# Nanobody variants against ribonuclease VapC

The target was ribonuclease VapC from Alphaproteobacteria.

Target sequence: MFVDASAWAAIILSEPEVDAFEAKVFNAGFVLTSALATWETVRAVMRVSLQSQAKVQMIVAGYQRGVGARLVPIGEAEQEQALLAHARFGKGVHPARLNMGDCFAYACARTNGVPLLYKGDDFPLTDIEVA

Starting nanobody, numbered sequentially along the chain: QVQLQESGGGVVGPGGSLRLACAFSGRTSSIVARAWFRQTPGEERDFVAAIFSRFGGLSYGDFVEGRFTITRDNAKNTVNLQMNFLKPEDTADYYCAALDLNVPSDGFDYWGQGTQVTVSS

Modelled complex:
Amino acid sequence: MFVDASAWAAIILSEPEVDAFEAKVFNAGFVLTSALATWETVRAVMRVSLQSQAKVQMIVAGYQRGVGARLVPIGEAEQEQALLAHARFGKGVHPARLNMGDCFAYACARTNGVPLLYKGDDFPLTDIEVA
Amino acid sequence: QVQLQESGGGVVGPGGSLRLACAFSGRTSSIVARAWFRQTPGEERDFVAAIFSRFGGLSYGDFVEGRFTITRDNAKNTVNLQMNFLKPEDTADYYCAALDLNVPSDGFDYWGQGTQVTVSS
Repeated sequence: MFVDASAWAAIILSEPEVDAFEAKVFNAGFVLTSALATWETVRAVMRVSLQSQAKVQMIVAGYQRGVGARLVPIGEAEQEQALLAHARFGKGVHPARLNMGDCFAYACARTNGVPLLYKGDDFPLTDIEVA
Repeated sequence: QVQLQESGGGVVGPGGSLRLACAFSGRTSSIVARAWFRQTPGEERDFVAAIFSRFGGLSYGDFVEGRFTITRDNAKNTVNLQMNFLKPEDTADYYCAALDLNVPSDGFDYWGQGTQVTVSS
């Protein structure tokens, strides 16, 4: 599965979905994420927790390493899929209103042939397989 | 707010085993990581193992080499360190620690008093 920043943040901040999301991550054969998703996760956790970047980075990296998360590259294939995702589901185009980060999470899941783990109402309005 | 108490240290021969336990009390809802560290006199603390989630999310120091296992007992509110194939180099004070997302600091926020492990040759 590819884990979006919204799911990482839900786990780390102990949001209501934490038990369900942790169970999915623990039972997955492969846990994938990206540098962009990690960047968004650190910023989201900093914003909510009001903790230093150093502390939040340590927490995020520790959790991701502990579950065996692997970073997948963002290259030309992901760029193409992210632009297609924005054209179909993007903010200002579609009720899903995917932003840049959402479009790249969508793209990484598609190019790696895996479902997406996420929180929120944007991705359910798309054709992405939920994890 | 959170209190940590280690137990299970002692003296063992080379190749032996020990099981350390760390009991947590107080408000633990914002604890995001539970860990073991060790320290020899005059040295900095070494990371031994951590558990980041209820189900797993495990990390180990390189020197562990598959010999130690961290586990969490949610019913007893404890974190355990099973240490197998002990070597004289494993002789140290062992500390449990917790990382609290709500404490404004750059490191682990709560520490136990330590428990001594001695591997005699």

All structures and outcomes here were computed from models of the binding interface, not measured.

## Variant 1: D100A and S105G

These CDR3 substitutions were predicted to boost binding. A100 kept the hydrogen bond to target K55, which used the backbone and needed no aspartate. G105, like the serine, only grazed the target near Q51 and K55. Binder S53 stopped packing against target Y63, and binder L99 against target K55, so the contacts did not explain the gain. This became the parent sequence.

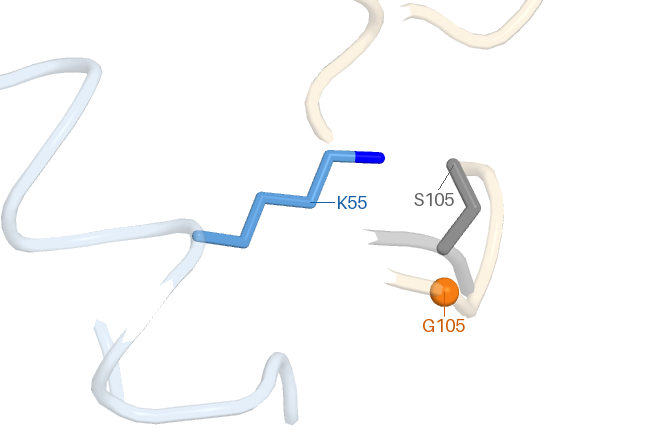
S105G beside target K55, with the old side chain gray, the new one orange and target residues blue. Dashes in these pictures mark polar contacts in a single prediction; the discussion ignores those that don't recur across predictions.

## Variant 2: F52L, S53T and F55G

Predicted binding diminished sharply with these CDR2 substitutions, and no reliable complex emerged. In the parent sequence, F52 had rested on target G62 and Y63, while S53 and F55 met target E22 and F26. Removing both rings, one without any replacement side chain, may have cost too much nonpolar contact.

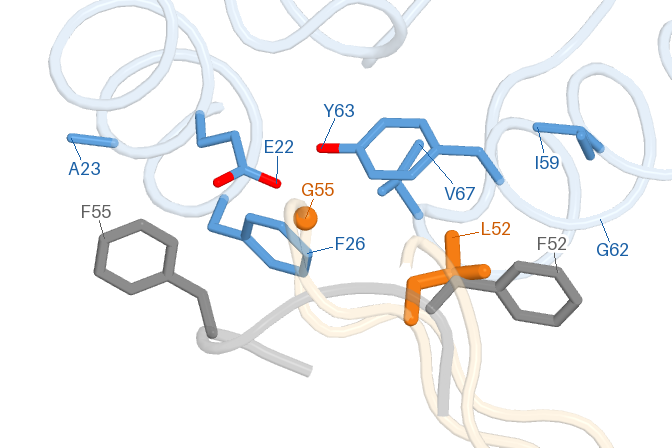
F55G and F52L, overlaid on the parent pose, near target E22, F26, G62 and Y63.

## Variant 3: F55W, G57L and L58F

This CDR2 set was predicted to diminish binding. W55 added target A23 to its contacts with E22 and F26, L57 settled against target G66 and V67, and F58 remained peripheral. However, binder S53 traded target E22 and F26 for Y63, and binder L101 traded target S49 for I59. The added bulk may have shifted the loops unfavorably.

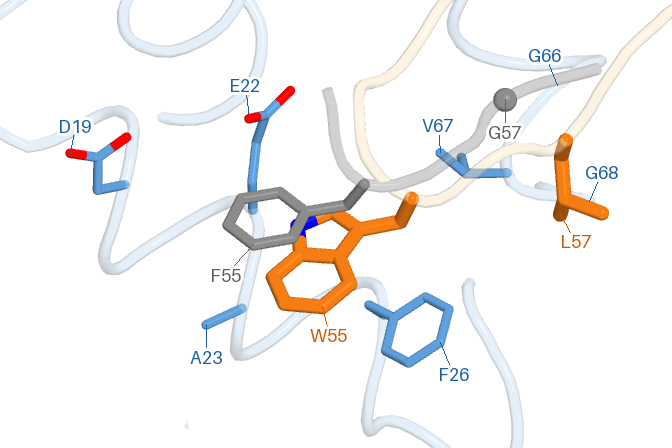
F55W and G57L near target E22, A23, F26, G66 and V67.

## Variant 4: S53P and L101I

A large drop in binding was predicted. In CDR2, proline lacked the serine's hydroxyl, which had hydrogen-bonded to target E22, and made no lasting contact. Nearby, binder F55 left target F26. In CDR3, I101 kept target S49 and its backbone bond to Q51 but lost L13. Either substitution could have been responsible.

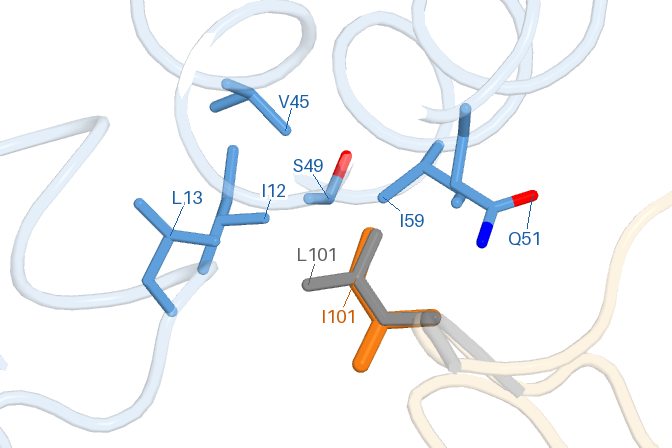
L101I among target L13, S49, Q51 and I59.

## Variant 5: L99E and G105N

This CDR3 pair was predicted to diminish binding greatly, leaving the docking uncertain. L99 had lain against target M58 and I59, a greasy helical surface where burying a carboxylate would probably be costly. Asparagine also added a side chain where G105 had skimmed target Q51, S52 and K55.

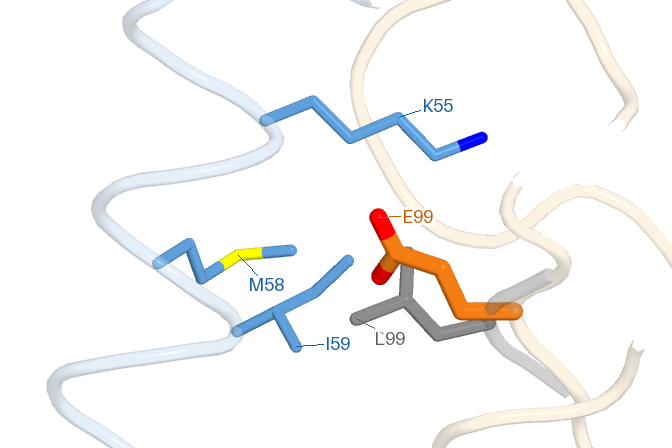
L99E beside target K55, M58 and I59.

## Variant 6: L99Y, L101T and V103L

With these CDR3 substitutions, predicted binding diminished steeply and the nanobody could not be placed reliably. L99 had covered target M58 and I59, L101 had touched target L13 and S49, and the V103 backbone had bonded to target K55. A larger ring at 99 and a smaller, polar residue at 101 may have spoiled that fit.

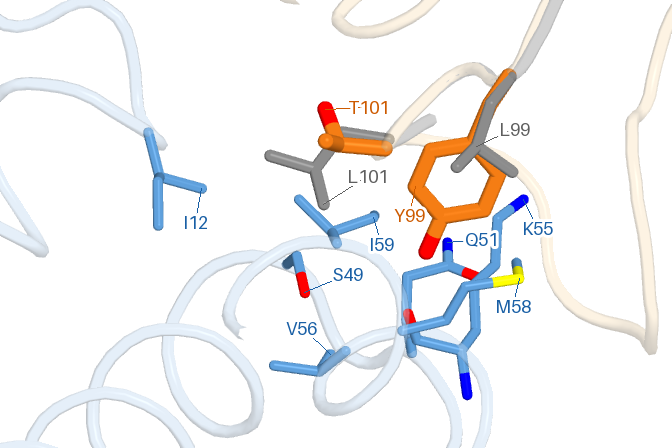
L101T and L99Y, overlaid on the parent pose, near target S49, Q51, M58 and I59.

## Variant 7: F52D and G107V

The models predicted greatly diminished binding and gave no dependable pose. Aspartate put a charge where F52 of CDR2 had covered target G62 and Y63, plausibly a poor match for that uncharged surface. In CDR3, valine replaced a glycine that had only brushed target K55 and M58.

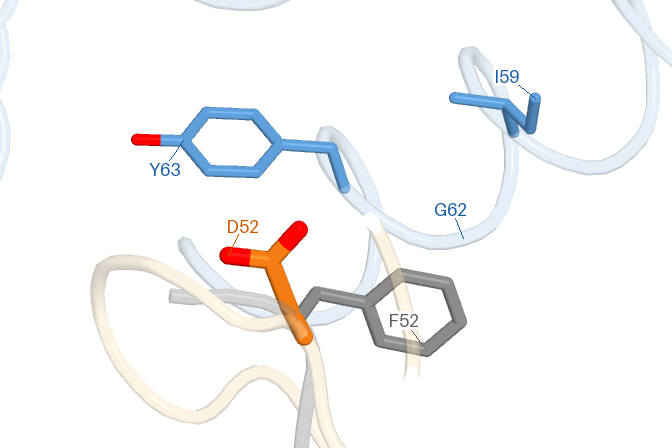
F52D near target I59, G62 and Y63.

## Variant 8: S53N, R54S and G107E

Binding was predicted to diminish. In CDR2, N53 left target E22 and F26, instead bonding to the target I11 backbone and touching Y63. S54 gave up the arginine's salt bridge to target D19 for a hydrogen bond to E22, possibly an unequal trade. E107 in CDR3 found no stable partner.

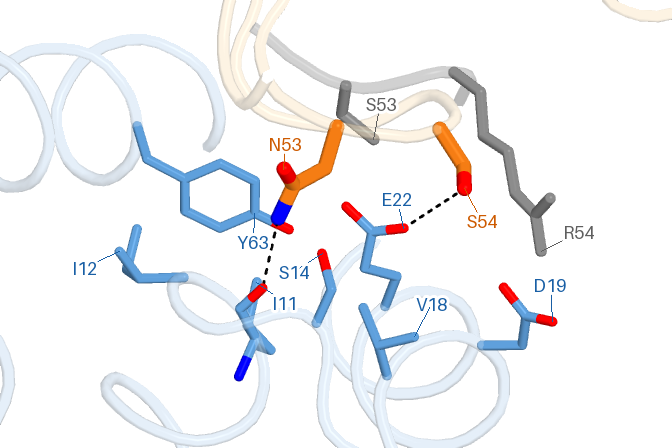
S53N and R54S near target I11, D19, E22 and Y63.

## Variant 9: F52T and G105I

Predicted binding diminished severely, with no trustworthy pose. Threonine offered target G62 and Y63 much less nonpolar surface than the CDR2 phenylalanine had. Isoleucine may also have crowded CDR3 near target Q51, S52 and K55, or restricted a backbone that glycine left flexible.

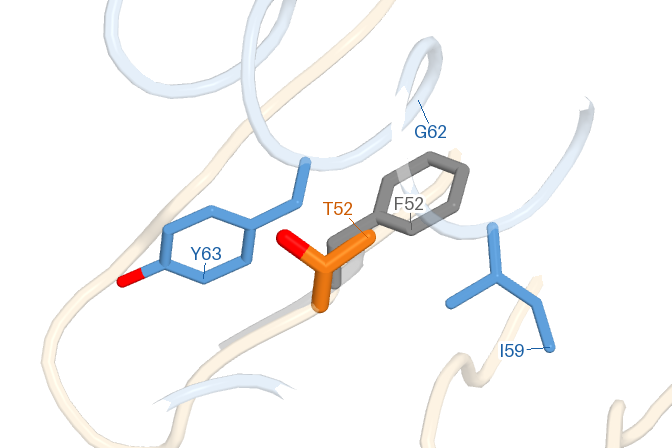
F52T beside target I59, G62 and Y63.

## Variant 10: D106N and G107F

These CDR3 substitutions were predicted to leave binding essentially unchanged. N106 preserved the hydrogen bond to target S52, suggesting that it required no charge. F107 leaned on target M58, and the binder G105 backbone bonded to target S52, without net benefit. The parent sequence was retained.

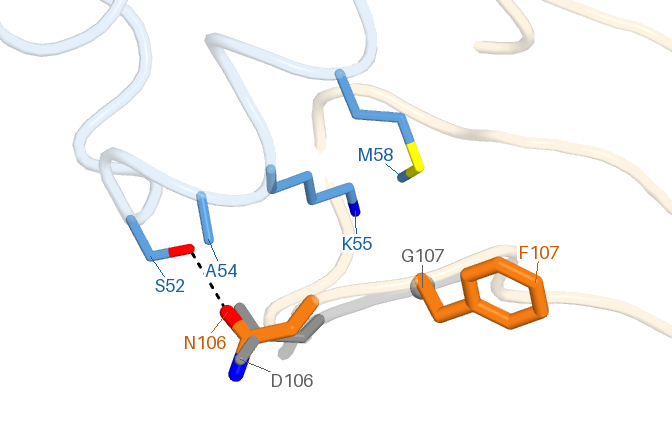
D106N and G107F near target S52, A54, K55 and M58.

## Variant 11: F55I and F108W

Together, these were predicted to boost binding. I55 in CDR2 maintained contact with target E22 and F26, so a ring appeared unnecessary there. W108 in CDR3 just reached target M58, whereas phenylalanine had made no consistent contact. Binder S53 regained target Y63, and binder L58 formed a backbone-to-backbone hydrogen bond with target G66, perhaps reflecting a better-seated CDR2. Both substitutions entered the parent sequence.

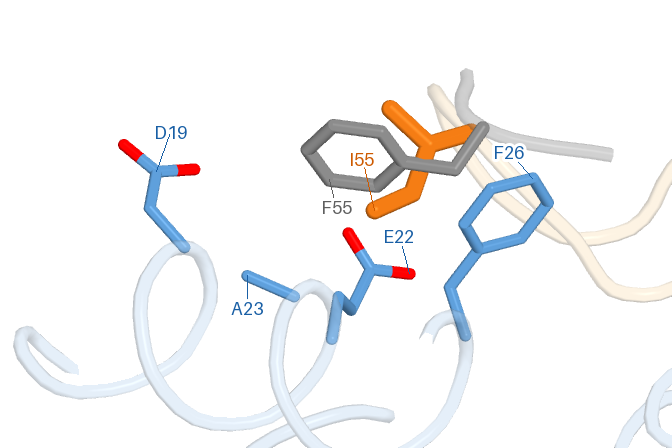
F55I near target D19, E22, A23 and F26.

## Variant 12: L99Y and G105Q

This CDR3 pair was predicted to diminish binding substantially. Y99 still met target M58 and I59 and added K55, while Q105 grazed target Q51 and K55 but no longer S52. Such small contact changes did not account for the drop, although both substitutions enlarged positions where other replacements had accompanied losses.

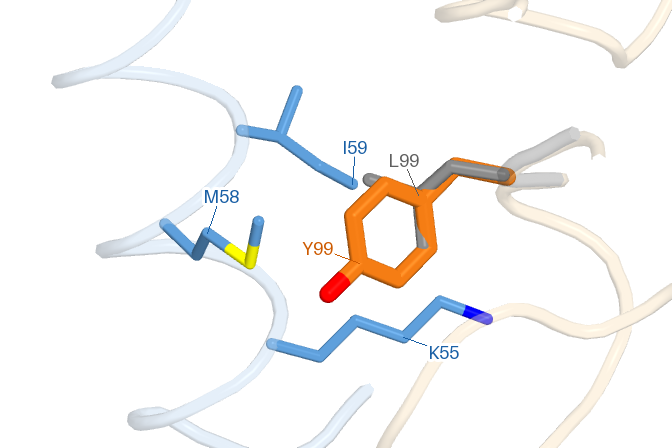
L99Y beside target K55, M58 and I59.

## Variant 13: L101I and D109I

The prediction was for heavily diminished binding, without a settled docking position. In CDR3, I109 could not reproduce the aspartate's salt bridge to target K55. Isoleucine at 101 branched closer to the backbone than leucine, possibly disturbing the fit beside target S49 and Q51.

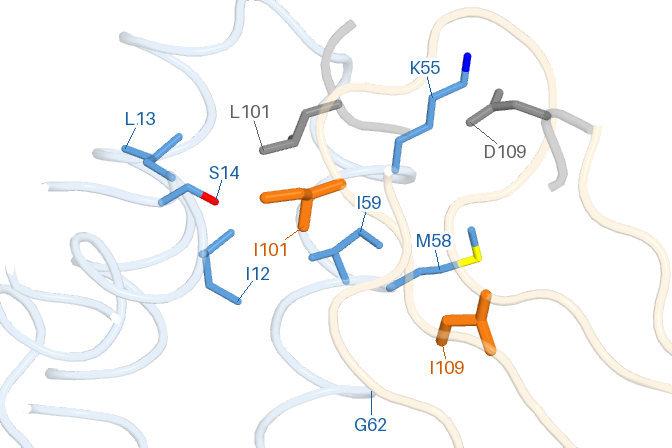
L101I and D109I near target I12, L13, K55, M58 and I59.

## Variant 14: A33L, F52I and L58I

These substitutions were predicted to boost binding greatly. In CDR1, L33 reached target G62, where alanine had made no steady contact. In CDR2, I52 kept target Y63 and exchanged G62 for G66, while I58 retained the backbone bond to G66. Binder R54 gained a salt bridge to target E22, and binder S59 met target R65, though binder S53 left target Y63.

L33 and I52 seemed to share the helical surface previously covered by F52, which might explain why losing the ring was tolerated here. No substitution was tested alone, and all were carried into the parent sequence.

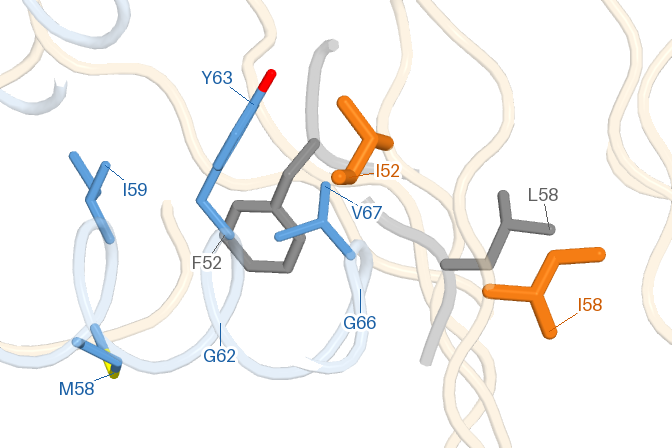
F52I and L58I near target G62, Y63, G66 and V67.

## Variant 15: I52M and D109Q

Binding was predicted to diminish markedly. M52 in CDR2 kept target Y63 and G66 and extended to V67, but neutral Q109 in CDR3 lost the salt bridge to target K55. The backbone bonds from binder L101 to target Q51 and binder G105 to target S52 also disappeared. Although L101 bonded to target K55 instead, this suggested that D109 had helped position the loop.

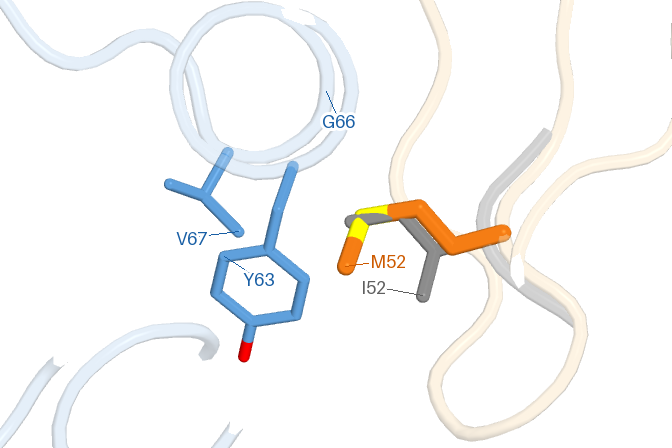
I52M beside target Y63, G66 and V67.

## Variant 16: S59T, L101I and W108E

This combination was predicted to diminish binding. T59 in CDR2 added a hydrogen bond to target R65, which also gained a salt bridge from binder D62. In CDR3, however, I101 lost target I12, S49 and Q51, touching V45 and I59 instead, and E108 gave up the tryptophan's packing on target M58. Backbone bonds from binder V103 and G105 vanished too, so the CDR3 losses probably outweighed the gains.

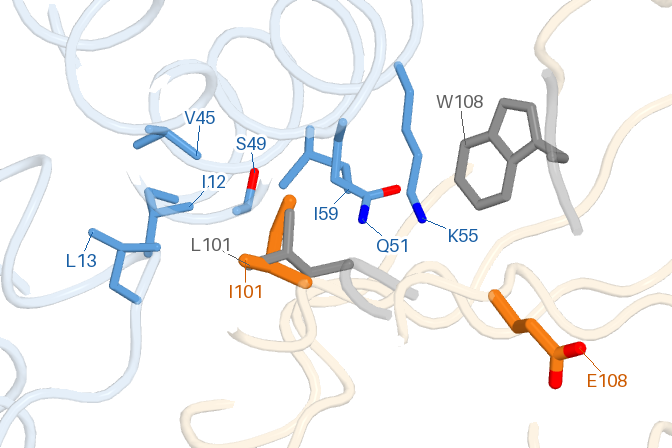
L101I and W108E near target I12, V45, S49, Q51, K55 and I59.

## The best design

Variant 14 was best overall, carrying A33L, F52I, F55I, L58I, D100A, S105G and F108W. It was predicted to bind far better than the starting nanobody, with a confidently modelled interface.

Final sequence: QVQLQESGGGVVGPGGSLRLACAFSGRTSSIVLRAWFRQTPGEERDFVAAIISRIGGISYGDFVEGRFTITRDNAKNTVNLQMNFLKPEDTADYYCAALALNVPGDGWDYWGQGTQVTVSS

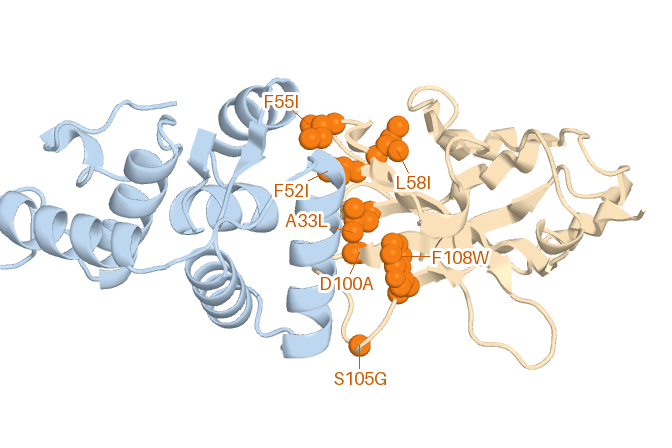
The final complex, with the target pale blue, the binder pale orange and side chains differing from the start as orange spheres.

## What the predictions favored against VapC

The predictions favored nonpolar side chains along the target's helices. Binder V32, L99 and W108 covered the target M58 and I59 patch, L101 fitted among target I12, S49 and I59, L33 and I52 spanned target G62, Y63 and G66, and I55 met target E22 and F26.

Charged residues complemented this packing, with binder D109 opposite target K55 and binder R54 opposite target E22. Binder D106 hydrogen-bonded to target S52, a role asparagine could also fill. Backbone bonds tied CDR3 to target Q51, S52 and K55, and binder I58 to target G66.

The models argued against replacing binder L99 or L101, enlarging G105, neutralizing D109, or putting small polar residues at binder position 52. Every such variant had diminished predicted binding, though each carried other substitutions, so these cautions remained inferences. Added bulk or contact alone did not reliably help.